Engineer: The target is an EVE domain-containing protein from Thermotogae: MRIAKSRSWEAFRTGREHGVWGCNRKRYGNWKPGERLVFFIENNGVAICEITGEQFESDEIIWEDNLFPNRIKFSCSNVLEGKSGAELQASIKKILREGYGPTYGTLILFGTEIPEELEKKIEELI

The starting minibinder is: QRRNERAIERLYAMVEDLDVNDDAEVRRVYRVARRLARRLREVGDEDYREVRRLLVRVKRELARNQ

Structure prediction before any mutation:
């Protein structure tokens, strides 16, 4: 399981329409097809997704403000917004804080694989 | 002591909300973490190790993508 963050619903929806997410940093090198991908979208969204391809580079312009040439393919089975999205995001963050600790944000920041025991707890919620 | 605890909590909150694609935000987290690590080391605070680990990871990430 990996957790990614989008600060913008617009950027998330644009990426989802193209089936790709992007970054200026090389971070997807050990992400594998079939892994769970969970997005935190702003403070009120959760997308439940799956990685569908290995990392690739692309010059295709998808987002207005940035190229984000390091890409990963994904597809989503569920997108929660509003109150239910915010509540789920908070619940997942609580699991991470209690089990990993106060620096759990580094798992998201660096695209690190979620520890198996925490992944199991998160899968029970989603 | 309580000031350092609040500063550590604020740093961890910044990391939770960080947009990895915003170099200015990542560099800001680096600067805050560096300054806090120096203060914790100077006073012998046990939290120094945890903040230092964060600092090293952020610095490595900045170097890797340049």
């Amino acid at each position: 399981m990996r957790i990614a963050k989008s600060r913008s619903w617009e950027a998330f929806r644009t990426g989802r329409e193209h089936g790709v997410w992007g970054c200026n940093r090389k971070r997807y090198g050990n992400w594998k097809p079939g892994e769970r991908l969970v997005f935190f979208i702003e403070n009120n969204g959760v997308a439940i997704c799956e990685i569908t391809g290995e990392q690739f580079e692309s010059d295709e312009i998808i987002w207005e403000d940035n190229l984000f040439p390091n890409r990963i393919k994904f597809s989503c089975s569920n997108v929660l917004e509003g109150k239910s999205g915010a509540e789920l995001q908070a619940s997942i963050k609580k699991i991470l804080r209690e089990g990993y600790g106060p620096t759990y944000g580094t798992l998201i920041l660096f695209g690190t694989e979620i520890p198996e025991e925490l992944e199991k707890k998160i899968e029970e919620l989603i | 002591q309580r000031r350092n605890e609040r500063a550590i909590e604020r740093l961890y909150a910044m990391v939770e909300d960080l947009d990895v694609n915003d170099d200015a935000e990542v560099r800001r987290v680096y600067r805050v973490a560096r300054r806090l690590a120096r203060r914790l080391r100077e006073v012998g605070d046990e939290d120094y190790r945890e903040v230092r680990r964060l600092l090293v990871r952020v610095k490595r990430e900045l170097a890797r993508n340049q």

Analyst: All structures and effects on binding here are computed, not measured.

Engineer: What does p.Asn21Gln do to the binder?

Analyst: It is predicted to improve binding, so this mutant becomes the reference that later substitutions build on and are compared with. In a binder loop, Asn21 lies against target Cys23 and Phe68 and hydrogen-bonds to the Asn24 backbone. Glutamine reaches target Trp21 and the Gly22 backbone, keeps Phe68, and bonds to Asn24 through its main chain. Its extra methylene probably places the amide better.

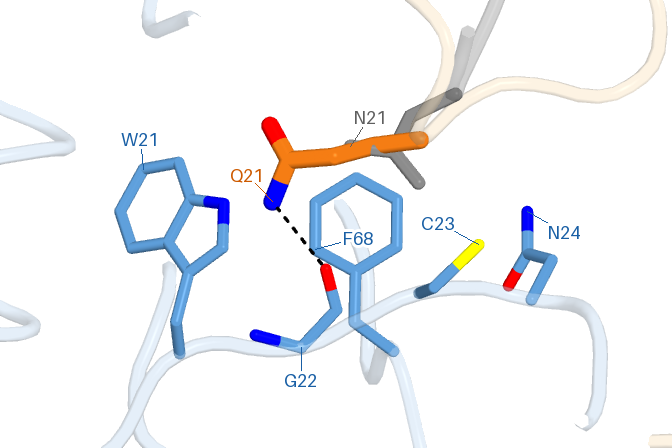
p.Asn21Gln, with the old side chain gray, the new one orange, and target Trp21, Gly22, Cys23, Asn24 and Phe68 blue. Each close-up shows one of several predicted models, with close polar atoms joined by dashes; the text counts only contacts that most of the models share.

Engineer: And p.Glu16Asp + p.Val20Pro + p.Val56Arg + p.Glu61Tyr?

Analyst: Together they are predicted to improve binding, and all are kept. Tyr61 gives up salt bridges to target Arg25 and Arg27 but rests against both, along with Leu109 and Phe110. Pro20 adds target Ile108. Asp16 trades a salt bridge to target Arg97 and a hydrogen bond to Tyr104 for a bond to the Gly105 backbone, while position 56 makes no lasting contact. Broader nonpolar packing may help, but no substitution can be credited alone.

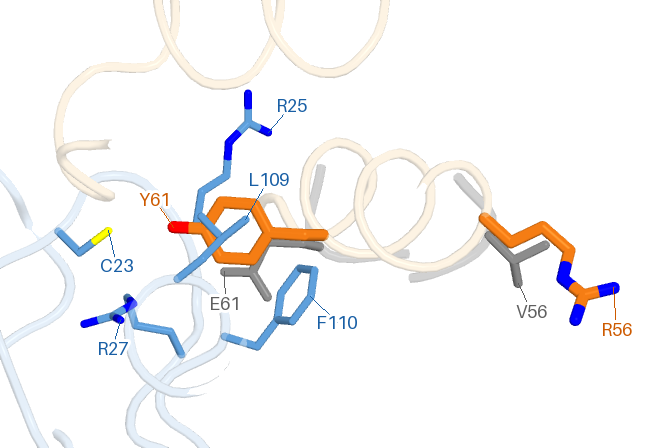
p.Glu61Tyr and p.Val56Arg, with target Arg25, Arg27, Leu109 and Phe110.

Engineer: What about p.Val58Ala, in helix 3?

Analyst: This is predicted to impair binding, so valine stays. Val58 grazes target Leu109 and Phe110. Alanine settles against Phe110, but binder Tyr61 loses target Leu109, which may account for the cost.

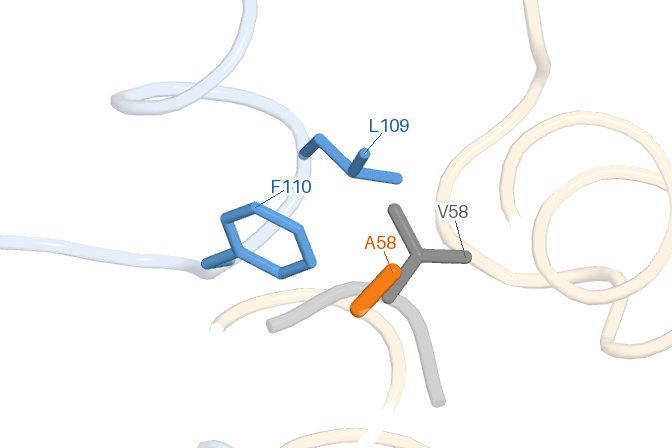
p.Val58Ala, with target Leu109 and Phe110.

Engineer: How does p.Leu18Ala fare?

Analyst: Binding is predicted to improve, making this the reference. Leucine's contact with target Leu109 goes, but the binder backbone gains hydrogen bonds from Ala18 and Asp16 to target Lys5, and from Asp17 to target Arg7. A smaller side chain seems to let the loop's backbone approach these basic residues.

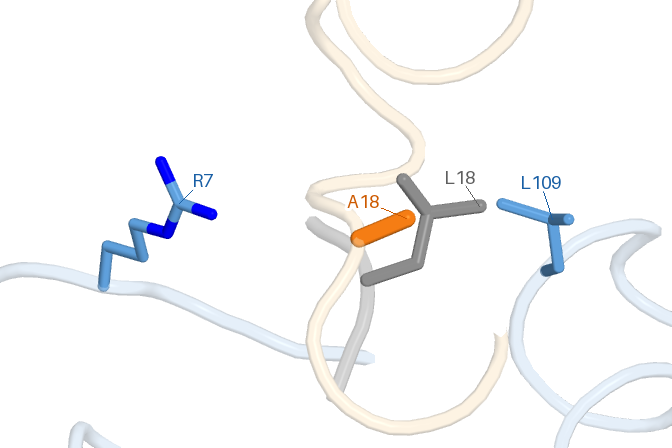
p.Leu18Ala, with target Arg7 and Leu109.

Engineer: And p.Tyr12Trp + p.Asp23His + p.Tyr61Thr + p.Gln66Trp?

Analyst: The combination is predicted to impair binding and is dropped. His23 lacks aspartate's salt bridge to target Arg25, and Trp12 keeps target Thr103 but loses Pro102. Thr61 still meets target Arg25 and Phe110, with less surface to offer, while Trp66 only brushes target Asn24. The lost charge pair is one plausible cause among several.

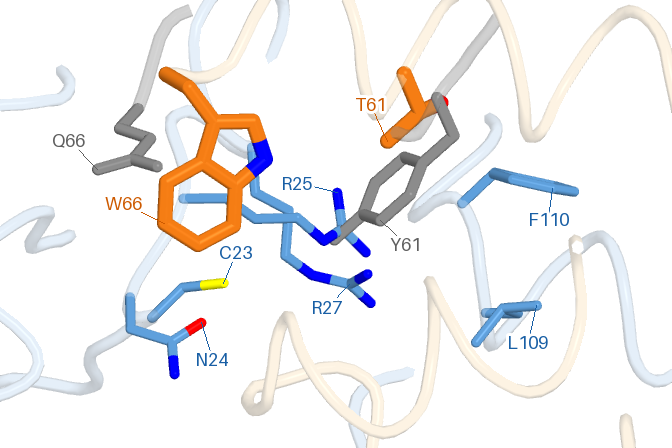
p.Tyr61Thr and p.Gln66Trp, with target Asn24, Arg25, Arg27 and Phe110.

Engineer: What happens with p.Gln66Glu at the C-terminus?

Analyst: Predicted binding is essentially unchanged, and the reference stands. Glutamine hardly reaches target Arg25, whereas glutamate forms a salt bridge with it. Elsewhere, binder Arg57 loses its hydrogen bond to target Tyr100. The effects may cancel, or a charge pair at a chain end may be worth little.

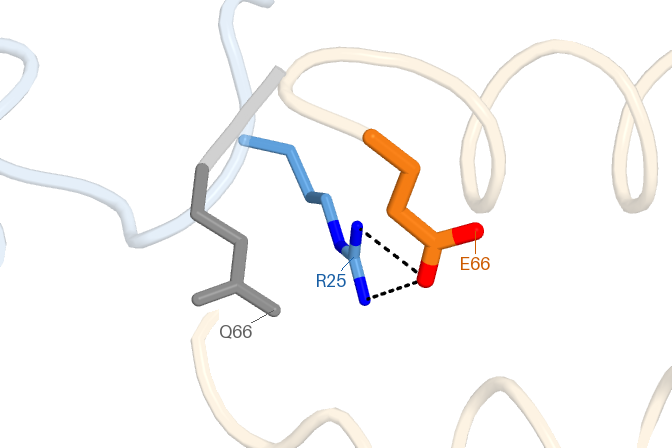
p.Gln66Glu, with target Arg25 and the old binder overlaid on the new pose.

Engineer: What about p.Pro20Trp?

Analyst: It is predicted to impair binding severely, so proline stays. Pro20 fits against target Lys5, Ile108 and Leu109. Tryptophan loses Lys5, and binder helix 1 loses contacts with target Pro102 and Thr106. The bulky indole probably disturbs the surrounding fit, and the loop may also miss proline's rigidity.

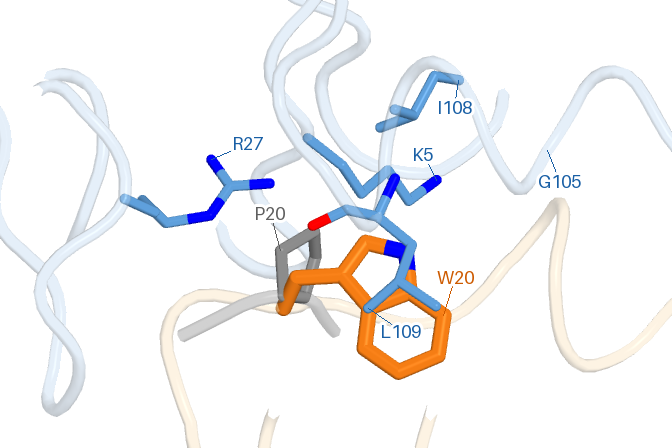
p.Pro20Trp, with target Lys5, Ile108 and Leu109.

Engineer: And p.Asp16Asn + p.Pro20Thr + p.Asp23Glu + p.Arg57Asn?

Analyst: This set is predicted to impair binding and is discarded. Thr20 bonds to the target's Lys5 backbone but loses Leu109, and Asn57 lacks arginine's hydrogen bonds to target Tyr100 and Thr106. Glu23 preserves the salt bridge to target Arg25, and Asn16 gains bonds to the target backbone at Pro102 and Gly105. Binder Asp17 and Ala18 lose backbone bonds, so a poorer loop fit may contribute.

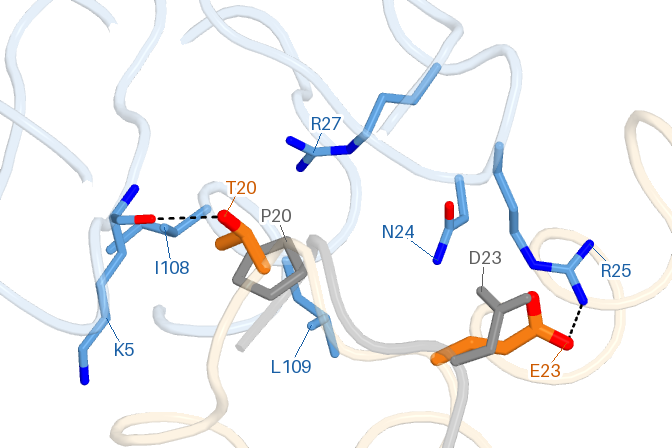
p.Pro20Thr and p.Asp23Glu, with target Lys5, Arg25, Ile108 and Leu109.

Engineer: What does p.Asp19Glu do?

Analyst: It is predicted to leave binding about the same and is not adopted. Either acid lies against target Arg7, so the added length appears to offer nothing.

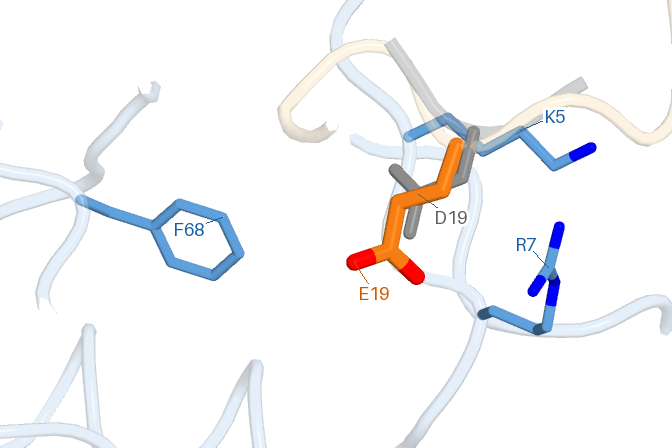
p.Asp19Glu, with target Lys5, Arg7 and Phe68.

Engineer: And p.Val58Ala on the current reference?

Analyst: Now it is predicted to improve binding, and it is kept. Both side chains touch target Phe110, but with alanine, binder Val26 also reaches Phe110, Ala18 meets target Leu109, and the Asp23 backbone bonds to target Asn24. The earlier background differed only in having binder Leu18, so a smaller residue at 58 apparently helps once position 18 is small too.

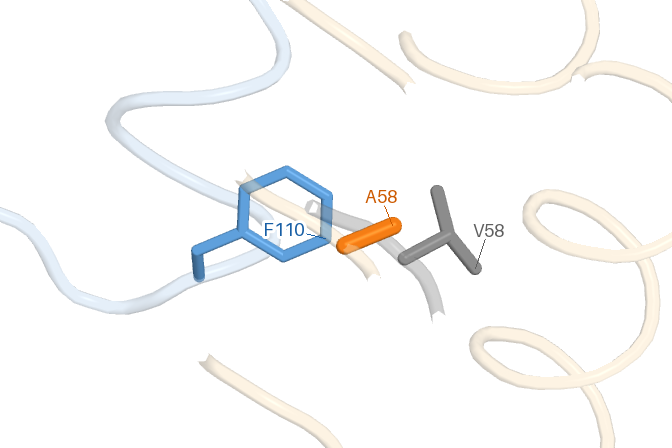
p.Val58Ala, with target Phe110.

Engineer: How about p.Glu50Ala, in helix 3?

Analyst: No appreciable change in binding is predicted, and the reference stays. Glu50 only skims target Thr103 and alanine makes no steady contact, so there was probably little to lose.

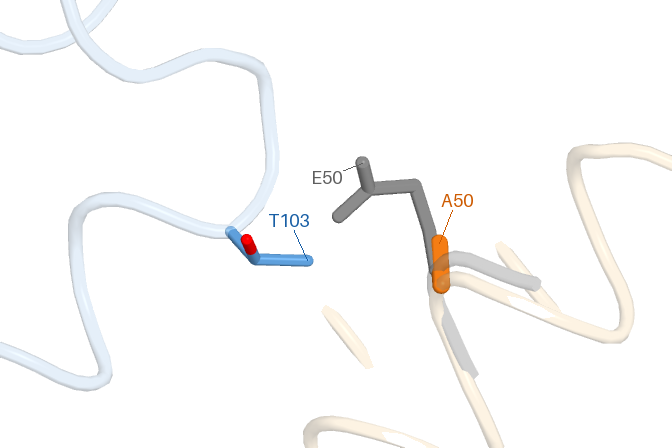
p.Glu50Ala, with target Thr103.

Engineer: And p.Val29Ser + p.Arg53Asn + p.Leu54Lys + p.Arg64Gln?

Analyst: They are predicted to impair binding greatly, and none is retained. Ser29, in helix 2, scarcely reaches target Leu109, where valine rested. Lys54 meets target Thr103 in place of Thr106, Asn53 loses target Tyr100, and Gln64 loses a backbone bond to target Arg25. Binder Val15 also leaves target Gly105 and Thr106. Making nonpolar positions polar may loosen the whole face, though the individual effects cannot be separated.

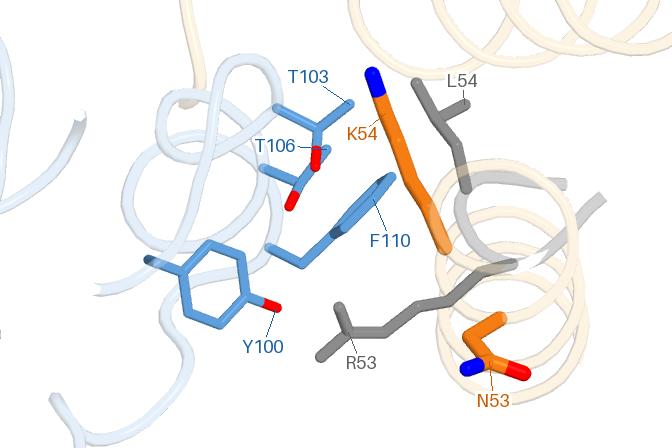
p.Leu54Lys and p.Arg53Asn, with target Tyr100, Thr103, Thr106 and Phe110.

Engineer: What about p.Ala18Tyr + p.Asp19Glu + p.Arg53Asn + p.Gln66Pro?

Analyst: These too are predicted to impair binding sharply and are set aside. Tyr18 loses alanine's backbone bond to target Lys5 and most of its contact with Leu109. Asn53 again loses target Tyr100, Pro66 only grazes target Arg25, and Glu19 lies against target Arg7. Crowding at binder position 18 would fit the earlier gain from alanine, but this mutant does not isolate it.

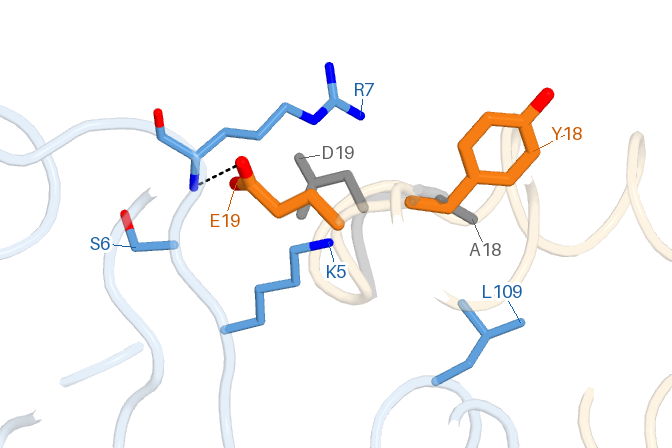
p.Ala18Tyr and p.Asp19Glu, with target Lys5, Ser6, Arg7 and Leu109.

Engineer: And p.Glu9Ala, in helix 1?

Analyst: Predicted binding holds level, so glutamate remains. Neither side chain engages the target steadily.

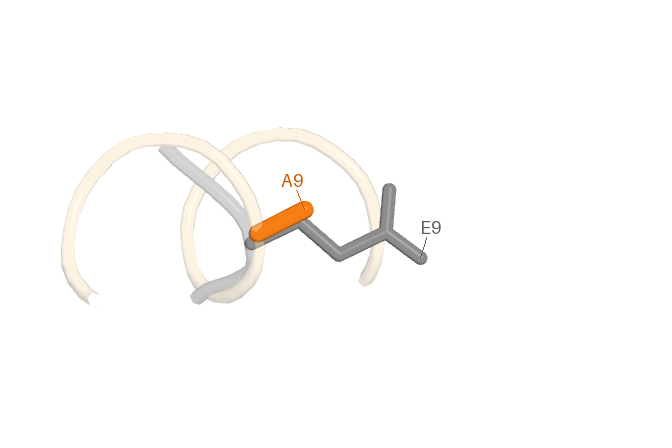
p.Glu9Ala, with no target residue near enough to draw.

Engineer: How about p.Lys59Gln?

Analyst: It is predicted to be neutral for binding and is not carried forward. This helix 3 position has no lasting target contact with either residue.

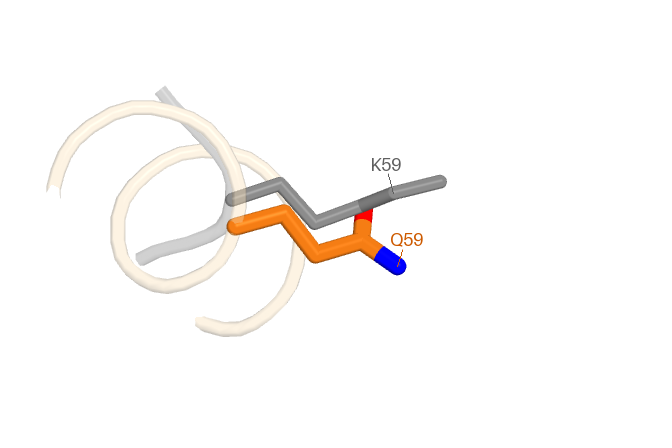
p.Lys59Gln, with no target residue close enough to show.

Engineer: What does p.Arg57Met do?

Analyst: It is predicted to preserve binding, leaving the reference as it is. Methionine gives up hydrogen bonds to target Tyr100, Thr106 and Thr112 but still lies against Thr106 and Phe110. That suggests nonpolar packing can suffice here.

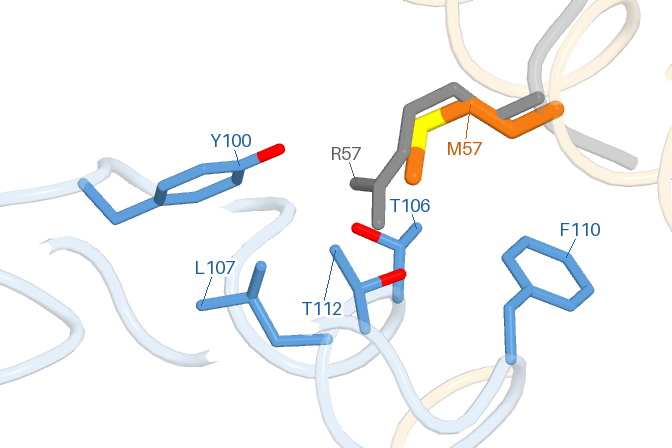
p.Arg57Met, with target Tyr100, Thr106, Phe110 and Thr112.

Engineer: And p.Val15Gln + p.Pro20Phe + p.Asp23Glu + p.Tyr61Glu?

Analyst: The set is predicted to impair binding heavily and is rejected. The mutant cannot be placed reliably on the target, so new contacts cannot explain the result. In the reference, Val15 covers target Gly105 and Thr106, Pro20 sits against target Ile108 and Leu109, and Asp23 and Tyr61 meet target Arg25. Bulk at binder position 20 is a suspect, given the tryptophan result.

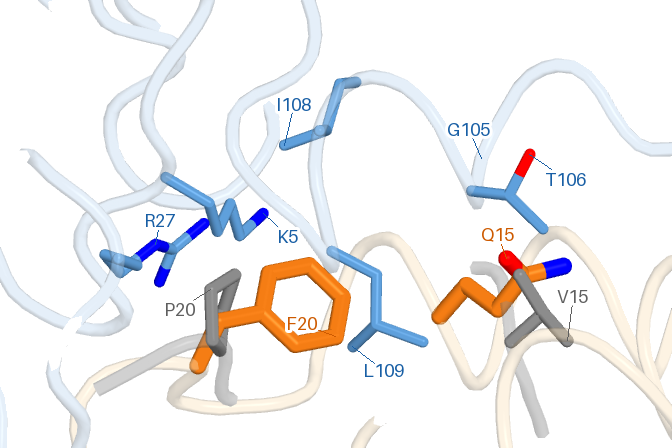
p.Pro20Phe and p.Val15Gln, with target Lys5, Gly105, Thr106, Ile108 and Leu109.

Engineer: Which design is best overall?

Analyst: The one carrying p.Glu16Asp + p.Leu18Ala + p.Val20Pro + p.Asn21Gln + p.Val56Arg + p.Val58Ala + p.Glu61Tyr, which together are predicted to improve binding greatly over the start, with a confidently modelled interface.

Its sequence is: QRRNERAIERLYAMVDDADPQDDAEVRRVYRVARRLARRLREVGDEDYREVRRLLRRAKRYLARNQ

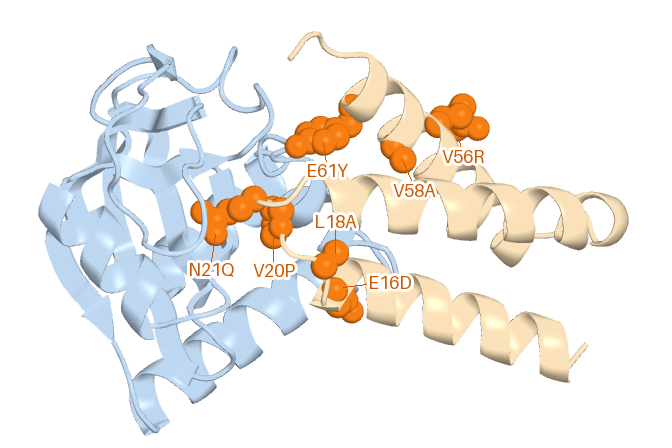
The final complex, with the target pale blue, the binder pale orange, and side chains that differ from the start as orange spheres.

Engineer: What does this target want from a binder?

Analyst: The predictions favor a compact binder loop: small Ala18, with the nearby backbone bonding to target Lys5 and Arg7; Pro20 against target Ile108 and Leu109; and Gln21 reaching target Trp21, Gly22 and Phe68. They also favor nonpolar cover for the target helix from Gly105 to Phe110, supplied by binder Val15, Val26, Val29, Leu54 and Ala58, the last helping only alongside Ala18. Binder position 57 accepts either long side chain, arginine or methionine.

On weaker evidence from combined substitutions, they favor binder Asp23 and Tyr61 around target Arg25, and binder Arg53 against target Tyr100. They argue against bulk at binder position 20 and probably 18, and tentatively against polar replacements on the nonpolar face. An extra terminal salt bridge or a change away from the interface brings no predicted gain.